# Minibinder mutations against a bacterial tRNA (guanine-N(7)-)-methyltransferase

The target was a bacterial tRNA (guanine-N(7)-)-methyltransferase.

Target sequence: MKNSIKSFSKARSRSSFKNKQILSKANEIFFVTEDNFEDFKFLNEDPFKLNLEIGFGDGKYLTEHALNNPKQSFIGIEVFESGLANTYKKIEKLNITNLKLIQGDVSEIFSKNKSKNLFDLITIFFPDPWPKSKHKKRRLLKKNFFLILKSLLKKEGKIIIKTDWQDYAKEIMETLNDLKFKFDHESSSVDSKEFITKYEEIALLEKRTVTTFLIHSIS

Starting binder sequence: MTKYEKLKEEFEEKLEDKEIVNSRHTYFAFKSLLKKYGITGENIDEFEDEMYDIAWEFIQKLKKEQLKN

The two are predicted to dock like this:
Amino acid sequence: MKNSIKSFSKARSRSSFKNKQILSKANEIFFVTEDNFEDFKFLNEDPFKLNLEIGFGDGKYLTEHALNNPKQSFIGIEVFESGLANTYKKIEKLNITNLKLIQGDVSEIFSKNKSKNLFDLITIFFPDPWPKSKHKKRRLLKKNFFLILKSLLKKEGKIIIKTDWQDYAKEIMETLNDLKFKFDHESSSVDSKEFITKYEEIALLEKRTVTTFLIHSIS
Amino acid sequence: MTKYEKLKEEFEEKLEDKEIVNSRHTYFAFKSLLKKYGITGENIDEFEDEMYDIAWEFIQKLKKEQLKN
């Protein structure tokens, strides 16, 4: 197949330009670069807990979490300007002062940085499942990435992952077992055990069971 | 243009216009367009694989563009 970048060479949209304008006005309190990531101590002077959300999208959960926990510090990492701009607007509107954003590819940021034992909590909600078997290599949550996440956790730190894609949840569980990580998991549906068994049949993707993993730093 | 080619063109436009940057939204956009163009049948798997590949290329391109700041 010919892969043509020409299909995506259209001039950038008005919304893309608007997002860049919004982000150009963000001050350093709300924006950390991957080069100064280790200096996130700017967030506050007495952080009891430092939280990371990876791939925060439109920032709904991240901003609510930060707002509800004003004595904790939060960092969000997202690649795409639309999510960053939306989240920054929420930060301004809600006067959130305990949250900073990083624009970056999470895999590259942590590959370059040697930082360890930084976070009390890492959250990854609804990572992209890439449902076709030939595309599973595109999934974020693989062995090497879990090892990086584990190294970033403080001694008593935790990772919370949510997915509504059952095949991905199974793969995550297998990976955590192979790594011998200590974890718990739950499915949030009315009858999740029966639904899971039923949903290995293709026809029932419309029912969304959410599997939540809680992964501990110390096994 | 075949209805497959028309769907593919509209899909590419939708990726750009809506900034579709995940496989979940890719899937829903594709299914919506399948219904619009009346495409059914068992040969959809290879077409679907191609649509995910197009989405992947768009996501990688957009990522490169936006991380140059």

All structures and binding changes described here were predicted by computation, not measured at the bench.

## Helix 3 and its neighbours

In round 1, carrying phenylalanine in place of Tyr52, tyrosine in place of Trp56 and histidine in place of Phe58, the binder formed a weaker predicted interaction than its parent, the starting design. Phe52 still lay against the target's Trp130, Pro131, Lys132 and His135, but the hydrogen bond from its backbone to Arg138 was gone. Tyr56 kept the tryptophan's partners, Trp130 and Arg138, and His58 newly reached the target's Phe8. The binder's Ile59 lost touch with Trp130, so thinner cover of that ring may have outweighed the gains. The parent was kept.

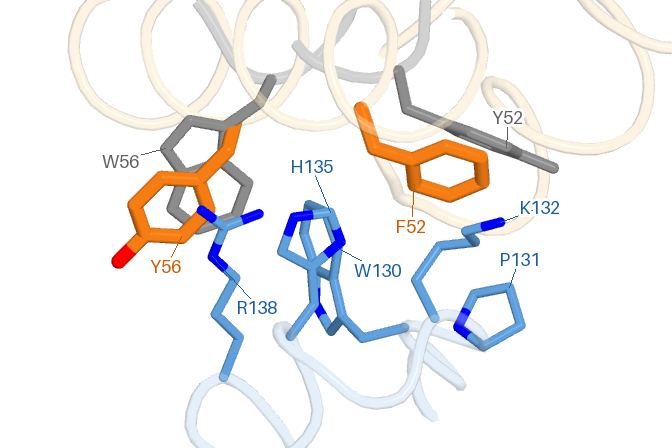
Phenylalanine in place of Tyr52 and tyrosine in place of Trp56 near the target's Trp130, His135 and Arg138, with old side chains gray, new ones orange and target residues blue. Each close-up shows one of several predicted models, with close polar atoms joined by dashes; the text goes by what most predictions agree on, which may be fewer bonds.

The round 2 variant, with glutamate in place of Asp49, leucine in place of Glu50 and isoleucine in place of Lys61, looked like a far worse binder in the prediction. It could not be placed reliably on the target and was dropped. Asp49 had formed a salt bridge with the target's Lys132 and rested against Lys134, Lys61 had touched the target's Ile5, and Glu50 had no stable partner. Glutamate keeps aspartate's charge but reaches farther, which may have suited this spot poorly, although any of the mutations could have been responsible.

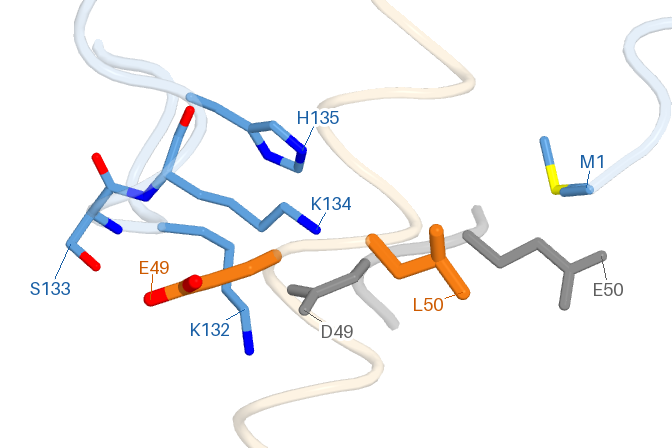
Glutamate in place of Asp49 and leucine in place of Glu50, overlaid on the parent's pose near the target's Lys132, Lys134 and His135.

In round 3, introducing methionine in place of Leu15 in helix 1 and asparagine in place of Ile54 in helix 3 was predicted to lower binding sharply. No dependable complex emerged, and the parent stayed. Neither original residue had steadily touched the target, so contacts did not explain the result. A polar asparagine at a hydrophobic helical position may have unsettled the binder's own fold.

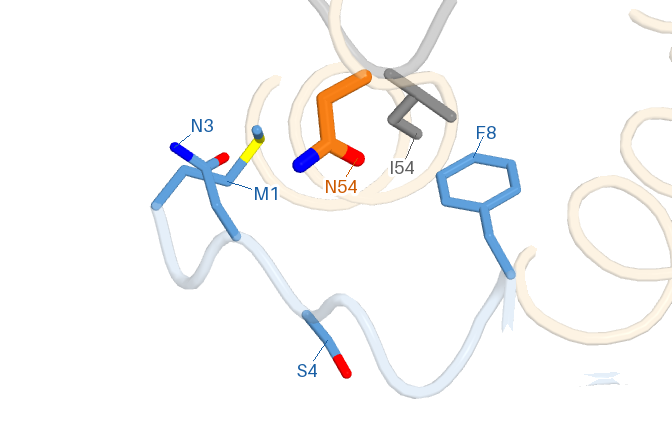
Asparagine in place of Ile54, overlaid on the parent's pose near the target's Met1, Asn3, Ser4 and Phe8.

## The target's Trp130 loop and the edges of the site

With phenylalanine in place of Ser23 and glutamate in place of Gln66, the round 4 binder was predicted to bind more avidly. Ser23, in helix 2, had packed against the target's Asp128 and Trp130 and hydrogen-bonded to the Trp130 backbone. Phe23 gave up that bond, kept its own backbone bond to Asp128, and extended the packing to Pro129, Pro131 and Trp165. An aromatic ring is a natural partner for prolines and tryptophans, which plausibly explained the gain, though it was not tested alone.

Glu66, in helix 3, retained the glutamine's hydrogen bonds and added contact with the target's Phe80, while bringing a like charge close to Glu81. Elsewhere, the binder's Tyr52 lost its backbone bond to the target's Arg138, suggesting that this bond was dispensable. The variant became the parent.

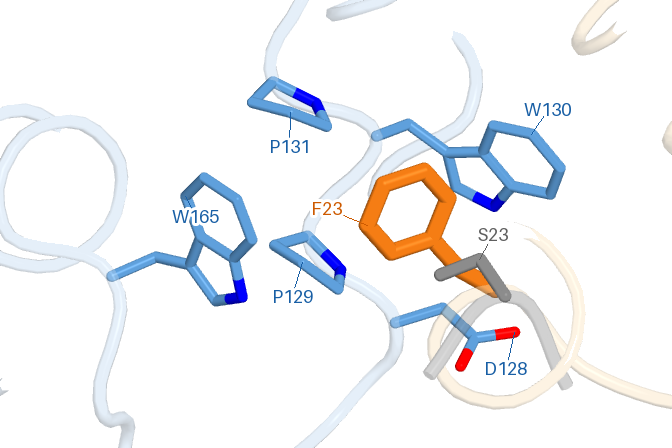
Phenylalanine in place of Ser23 beside the target's Asp128, Pro129, Trp130, Pro131 and Trp165.

When introduced in round 5, methionine in place of Glu16 and alanine in place of Asn22 impaired predicted binding. Glu16, in helix 1, had hydrogen-bonded to the target's Ser7 and leaned on Phe8, whereas methionine met only Ala11. Asn22, in the loop before helix 2, had hydrogen-bonded to the target's Tyr199, whereas alanine merely grazed Asp128. Neither new side chain could replace the lost hydrogen bonds, a likely cost despite new polar contacts elsewhere. Neither mutation was kept.

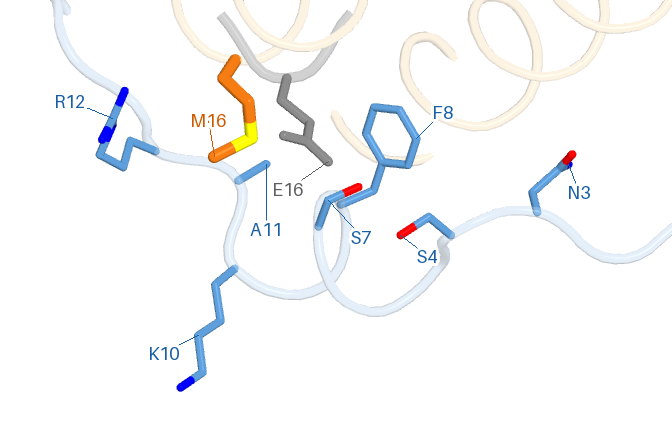
Methionine in place of Glu16 near the target's Ser7, Phe8 and Ala11.

In round 6, with asparagine in place of Asp45 and isoleucine in place of Leu62, both in helix 3, modelled binding resembled the parent's. Neutral Asn45 lost the salt bridge to the target's Lys132, and Ile62 stayed on Phe80 but no longer reached Arg12. The binder's Lys63 regained a salt bridge with the target's Asp105, which may have compensated. The parent was unchanged.

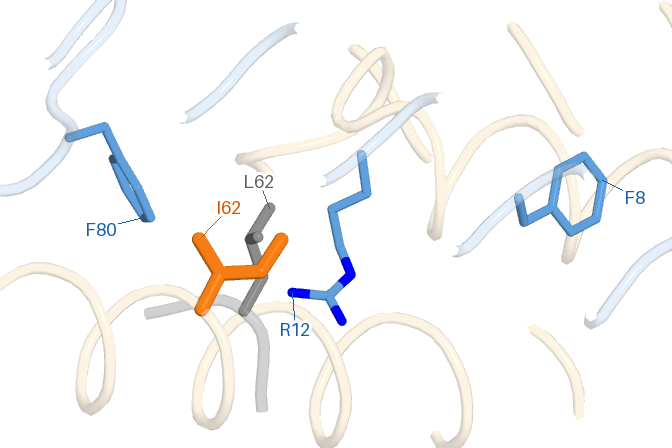
Isoleucine in place of Leu62 near the target's Phe8, Arg12 and Phe80.

## Helix 2 and the surrounding polar contacts

Carrying isoleucine in place of Phe23, glutamine in place of His25 and leucine in place of Thr40, the round 7 binder formed a much weaker predicted interaction than the parent. Its position on the target was uncertain, and it was set aside. His25 had only brushed the target's Tyr199, and Thr40, in a loop, had no lasting contact. Phe23 was therefore the main suspect, since a branched isoleucine cannot offer the same flat face to the Trp130 loop.

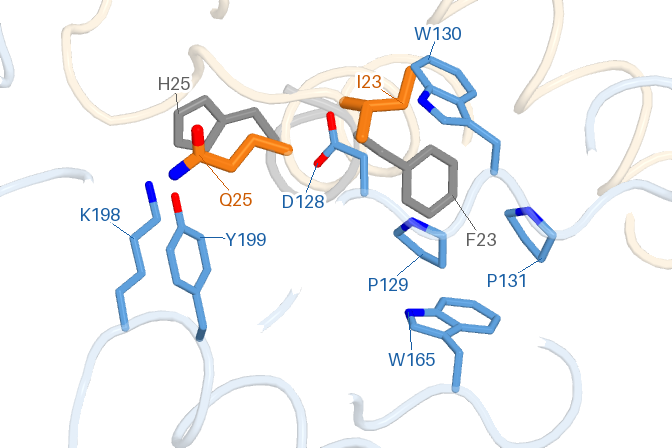
Isoleucine in place of Phe23 and glutamine in place of His25, overlaid on the parent's pose near the target's Trp130, Trp165 and Tyr199.

The round 8 variant, with lysine in place of both Glu16 and Phe23 and asparagine in place of Asp53, looked like a far poorer binder in the model. It found no convincing placement and was discarded. Lysine put a charge where a ring had met prolines and tryptophans, and reversed the charge beside the target's Ser7 and Phe8. Asp53, in helix 3, had formed salt bridges with the target's Lys134 and Arg138 and a hydrogen bond with His135. Neutral asparagine would be expected to hold that basic patch less well.

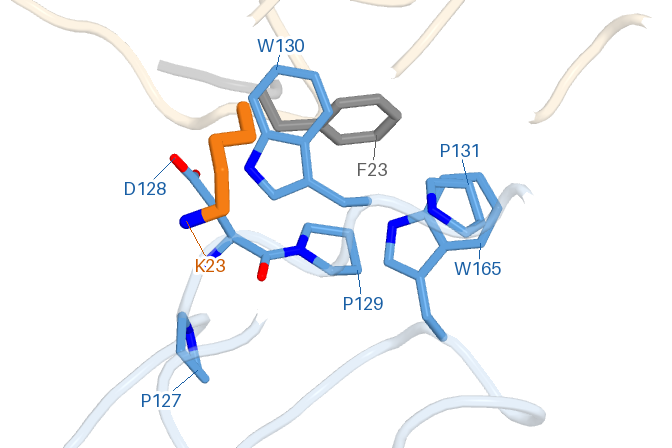
Lysine in place of Phe23, overlaid on the parent's pose beside the target's Asp128, Trp130 and Trp165.

In round 9, introducing alanine in place of Glu16, asparagine in place of Phe23 and tyrosine in place of Lys63 was expected to reduce binding greatly. The model offered no trustworthy arrangement, so the parent remained. Alanine and asparagine had less surface to give the target's Phe8 and Trp130 loop, respectively, while tyrosine added bulk where Lys63 had lain along the target's Val79 and Phe80. These effects could not be separated.

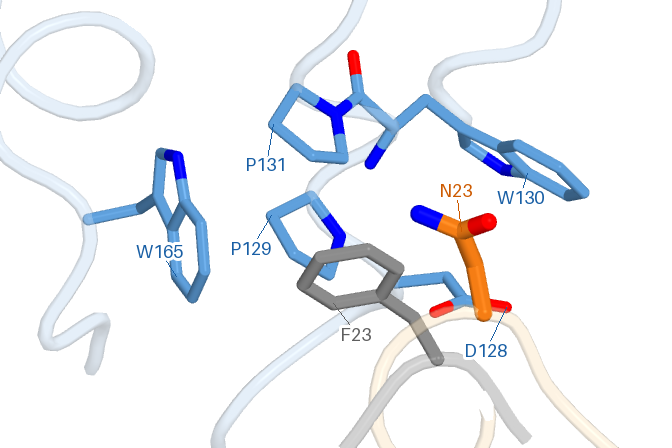
Asparagine in place of Phe23 near the target's Pro129, Trp130, Pro131 and Trp165.

With leucine in place of Phe23 and glutamate in place of Asp53, the round 10 binder was predicted to bind far less avidly. It had no reliable binding mode and was not kept. These mutations preserved hydrophobicity and charge, so shape probably mattered at one or both sites. Every replacement of Phe23 had come with other mutations, however, and the starting design had docked with serine there, so the ring was not shown to be essential.

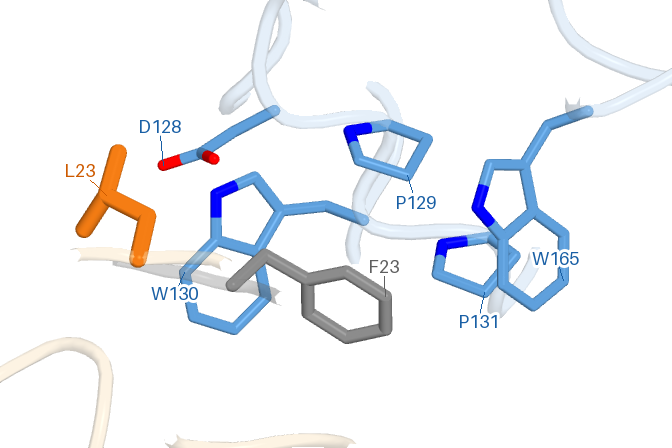
Leucine in place of Phe23, overlaid on the parent's pose beside the target's Pro129, Trp130 and Trp165.

## Helix 1, the following loop and the target's Phe8 and Tyr199

When introduced in round 11, valine in place of Asp17 and threonine in place of Asp45 had little effect on predicted binding. Asp17 had scarcely reached the target's Ala11, while valine settled against Phe8. Thr45 lost the salt bridge with the target's Lys132, as asparagine had, and the binder's Lys63 again paired with the target's Asp105. Position 45 thus appeared tolerant, perhaps because the binder's Glu48 and Asp49 also served Lys132. The parent was retained.

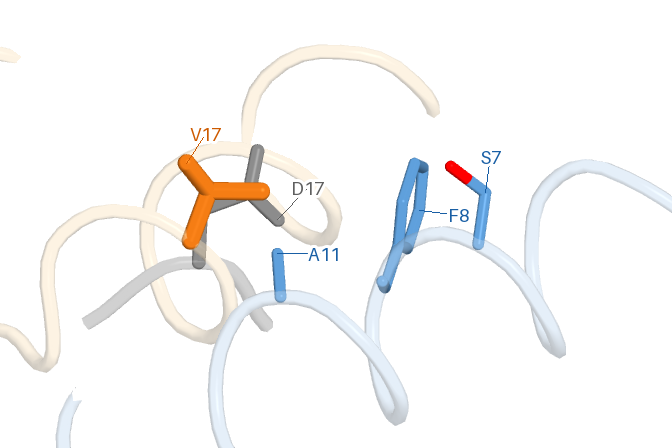
Valine in place of Asp17 near the target's Ser7, Phe8 and Ala11.

In round 12, with phenylalanine in place of Asn22 and glutamine in place of Asp53, computed binding trailed far behind the parent's. The variant could not be docked with confidence and was dropped. Phenylalanine could not reproduce asparagine's hydrogen bond to the target's Tyr199, and glutamine lacked the charge that had paired with Lys134 and Arg138. Either loss might have been enough.

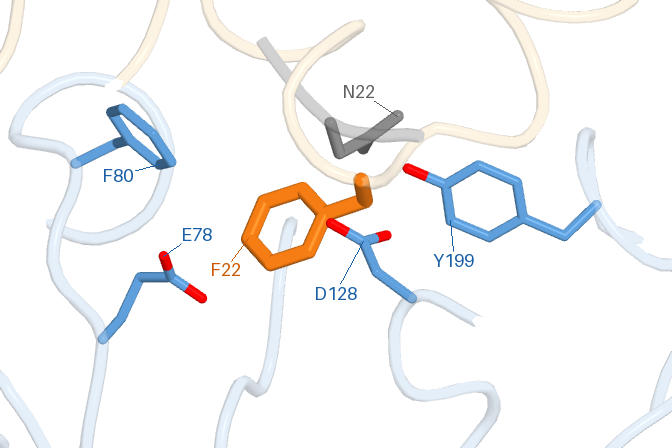
Phenylalanine in place of Asn22, overlaid on the parent's pose near the target's Phe80, Asp128 and Tyr199.

Carrying tyrosine in place of Glu16, arginine in place of Asn22 and phenylalanine in place of His25, the round 13 binder formed a stronger predicted interaction than the parent. Tyr16 gave up the hydrogen bond to the target's Ser7 but packed against Ser4 and Phe8. Arg22 traded the hydrogen bond to Tyr199 for packing on that ring, a salt bridge with Asp128 and a hydrogen bond to the Phe126 backbone. Its long chain and charged tip seemed well matched to this mix of aromatic and acidic groups.

Phe25 rested on the target's Tyr199, which histidine had hardly reached. The binder's Glu19 also engaged the target's Arg12 and Ser15, and Lys63 paired with Asp105. No single mutation could be credited, and all were carried into the new parent.

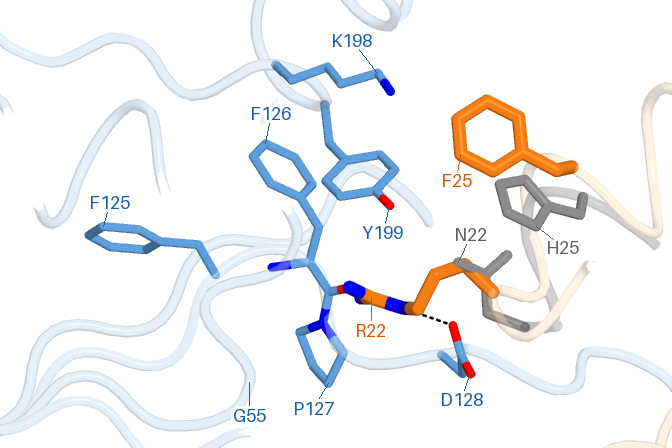
Arginine in place of Asn22 and phenylalanine in place of His25 near the target's Phe126, Asp128 and Tyr199.

The round 14 variant, with alanine in place of Asp17 and leucine in place of Phe58, was modelled as a worse binder than this parent. Alanine forfeited only a marginal contact with the target's Ala11. Phe58 had by now come to lie against the target's Phe8, which the smaller leucine no longer held steadily. The binder's Glu66 also lost a salt bridge with the target's Arg12. These losses probably outweighed a new contact from the binder's Glu13 to Phe8, and the parent stayed.

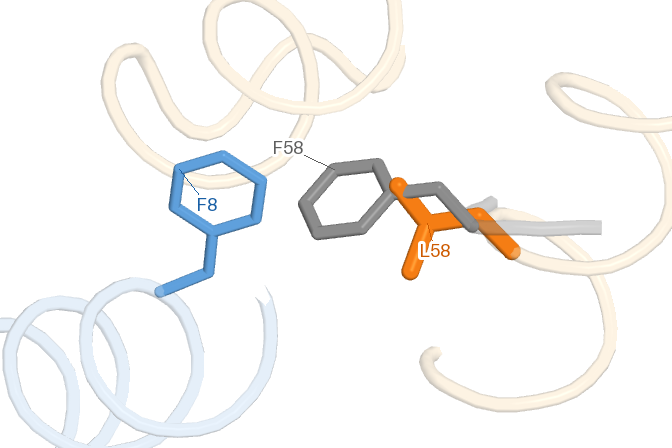
Leucine in place of Phe58 beside the target's Phe8.

In round 15, introducing alanine in place of Glu19, leucine in place of Arg22 and asparagine in place of Asp49 was predicted to lower binding severely. No credible complex was found, and the mutations were discarded. Each removed a charge that had formed a salt bridge, with the target's Arg12, Asp128 and Lys132 respectively, so the combined loss was a likely cause.

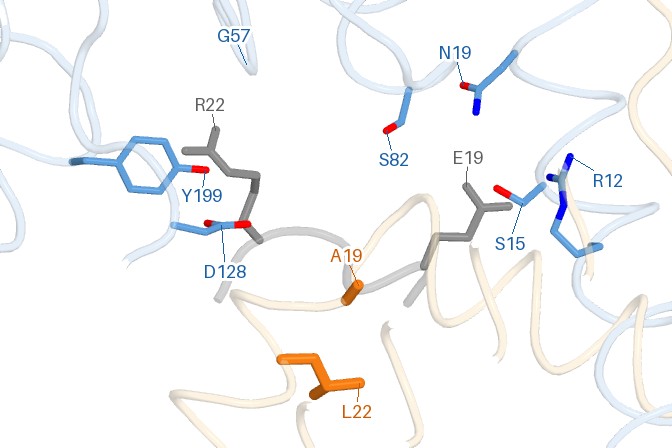
Leucine in place of Arg22 and alanine in place of Glu19, overlaid on the parent's pose near the target's Arg12, Ser15, Asp128 and Tyr199.

## The whole interface

The best design was the round 13 variant, with Tyr16, Arg22, Phe23, Phe25 and Glu66. Its interface was modelled with confidence, and it was predicted to bind far better than the starting design.

Best binder sequence: MTKYEKLKEEFEEKLYDKEIVRFRFTYFAFKSLLKKYGITGENIDEFEDEMYDIAWEFIQKLKKEELKN

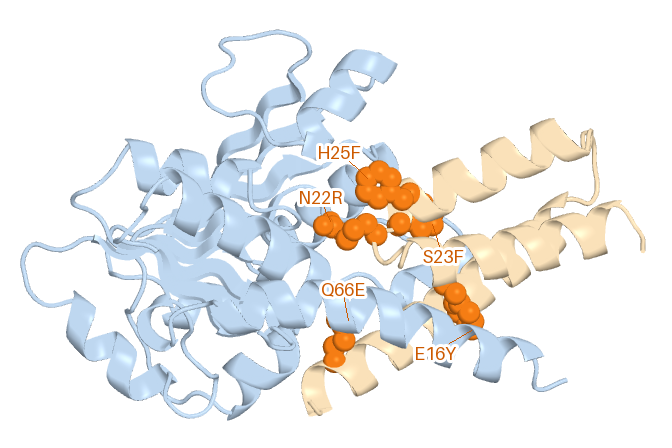
The whole complex, with the target pale blue, the binder pale orange and side chains that differ from the start as orange spheres.

Although mutations were always tested in combination, the predictions favored aromatic side chains against the target's exposed rings: Phe23 and Trp56 at Trp130, Phe25 at Tyr199, and Tyr16 and Phe58 at Phe8. The binder's Leu62, Lys63 and Leu67 covered the target's Val79 and Phe80.

Around this packing, they favored complementary charges: Arg22 facing the target's Asp128, Asp49 and Asp53 facing the basic stretch from Lys132 to Arg138, and Glu19 facing Arg12. Binder positions 45 and 62 accepted modest changes. The predictions argued against replacing Phe23 with a non-aromatic residue, putting a nonpolar residue at position 22, or altering Asp49 or Asp53, even to glutamate. They also suggested leaving hydrophobic residues such as Ile54 in place, even when these made no steady contact with the target.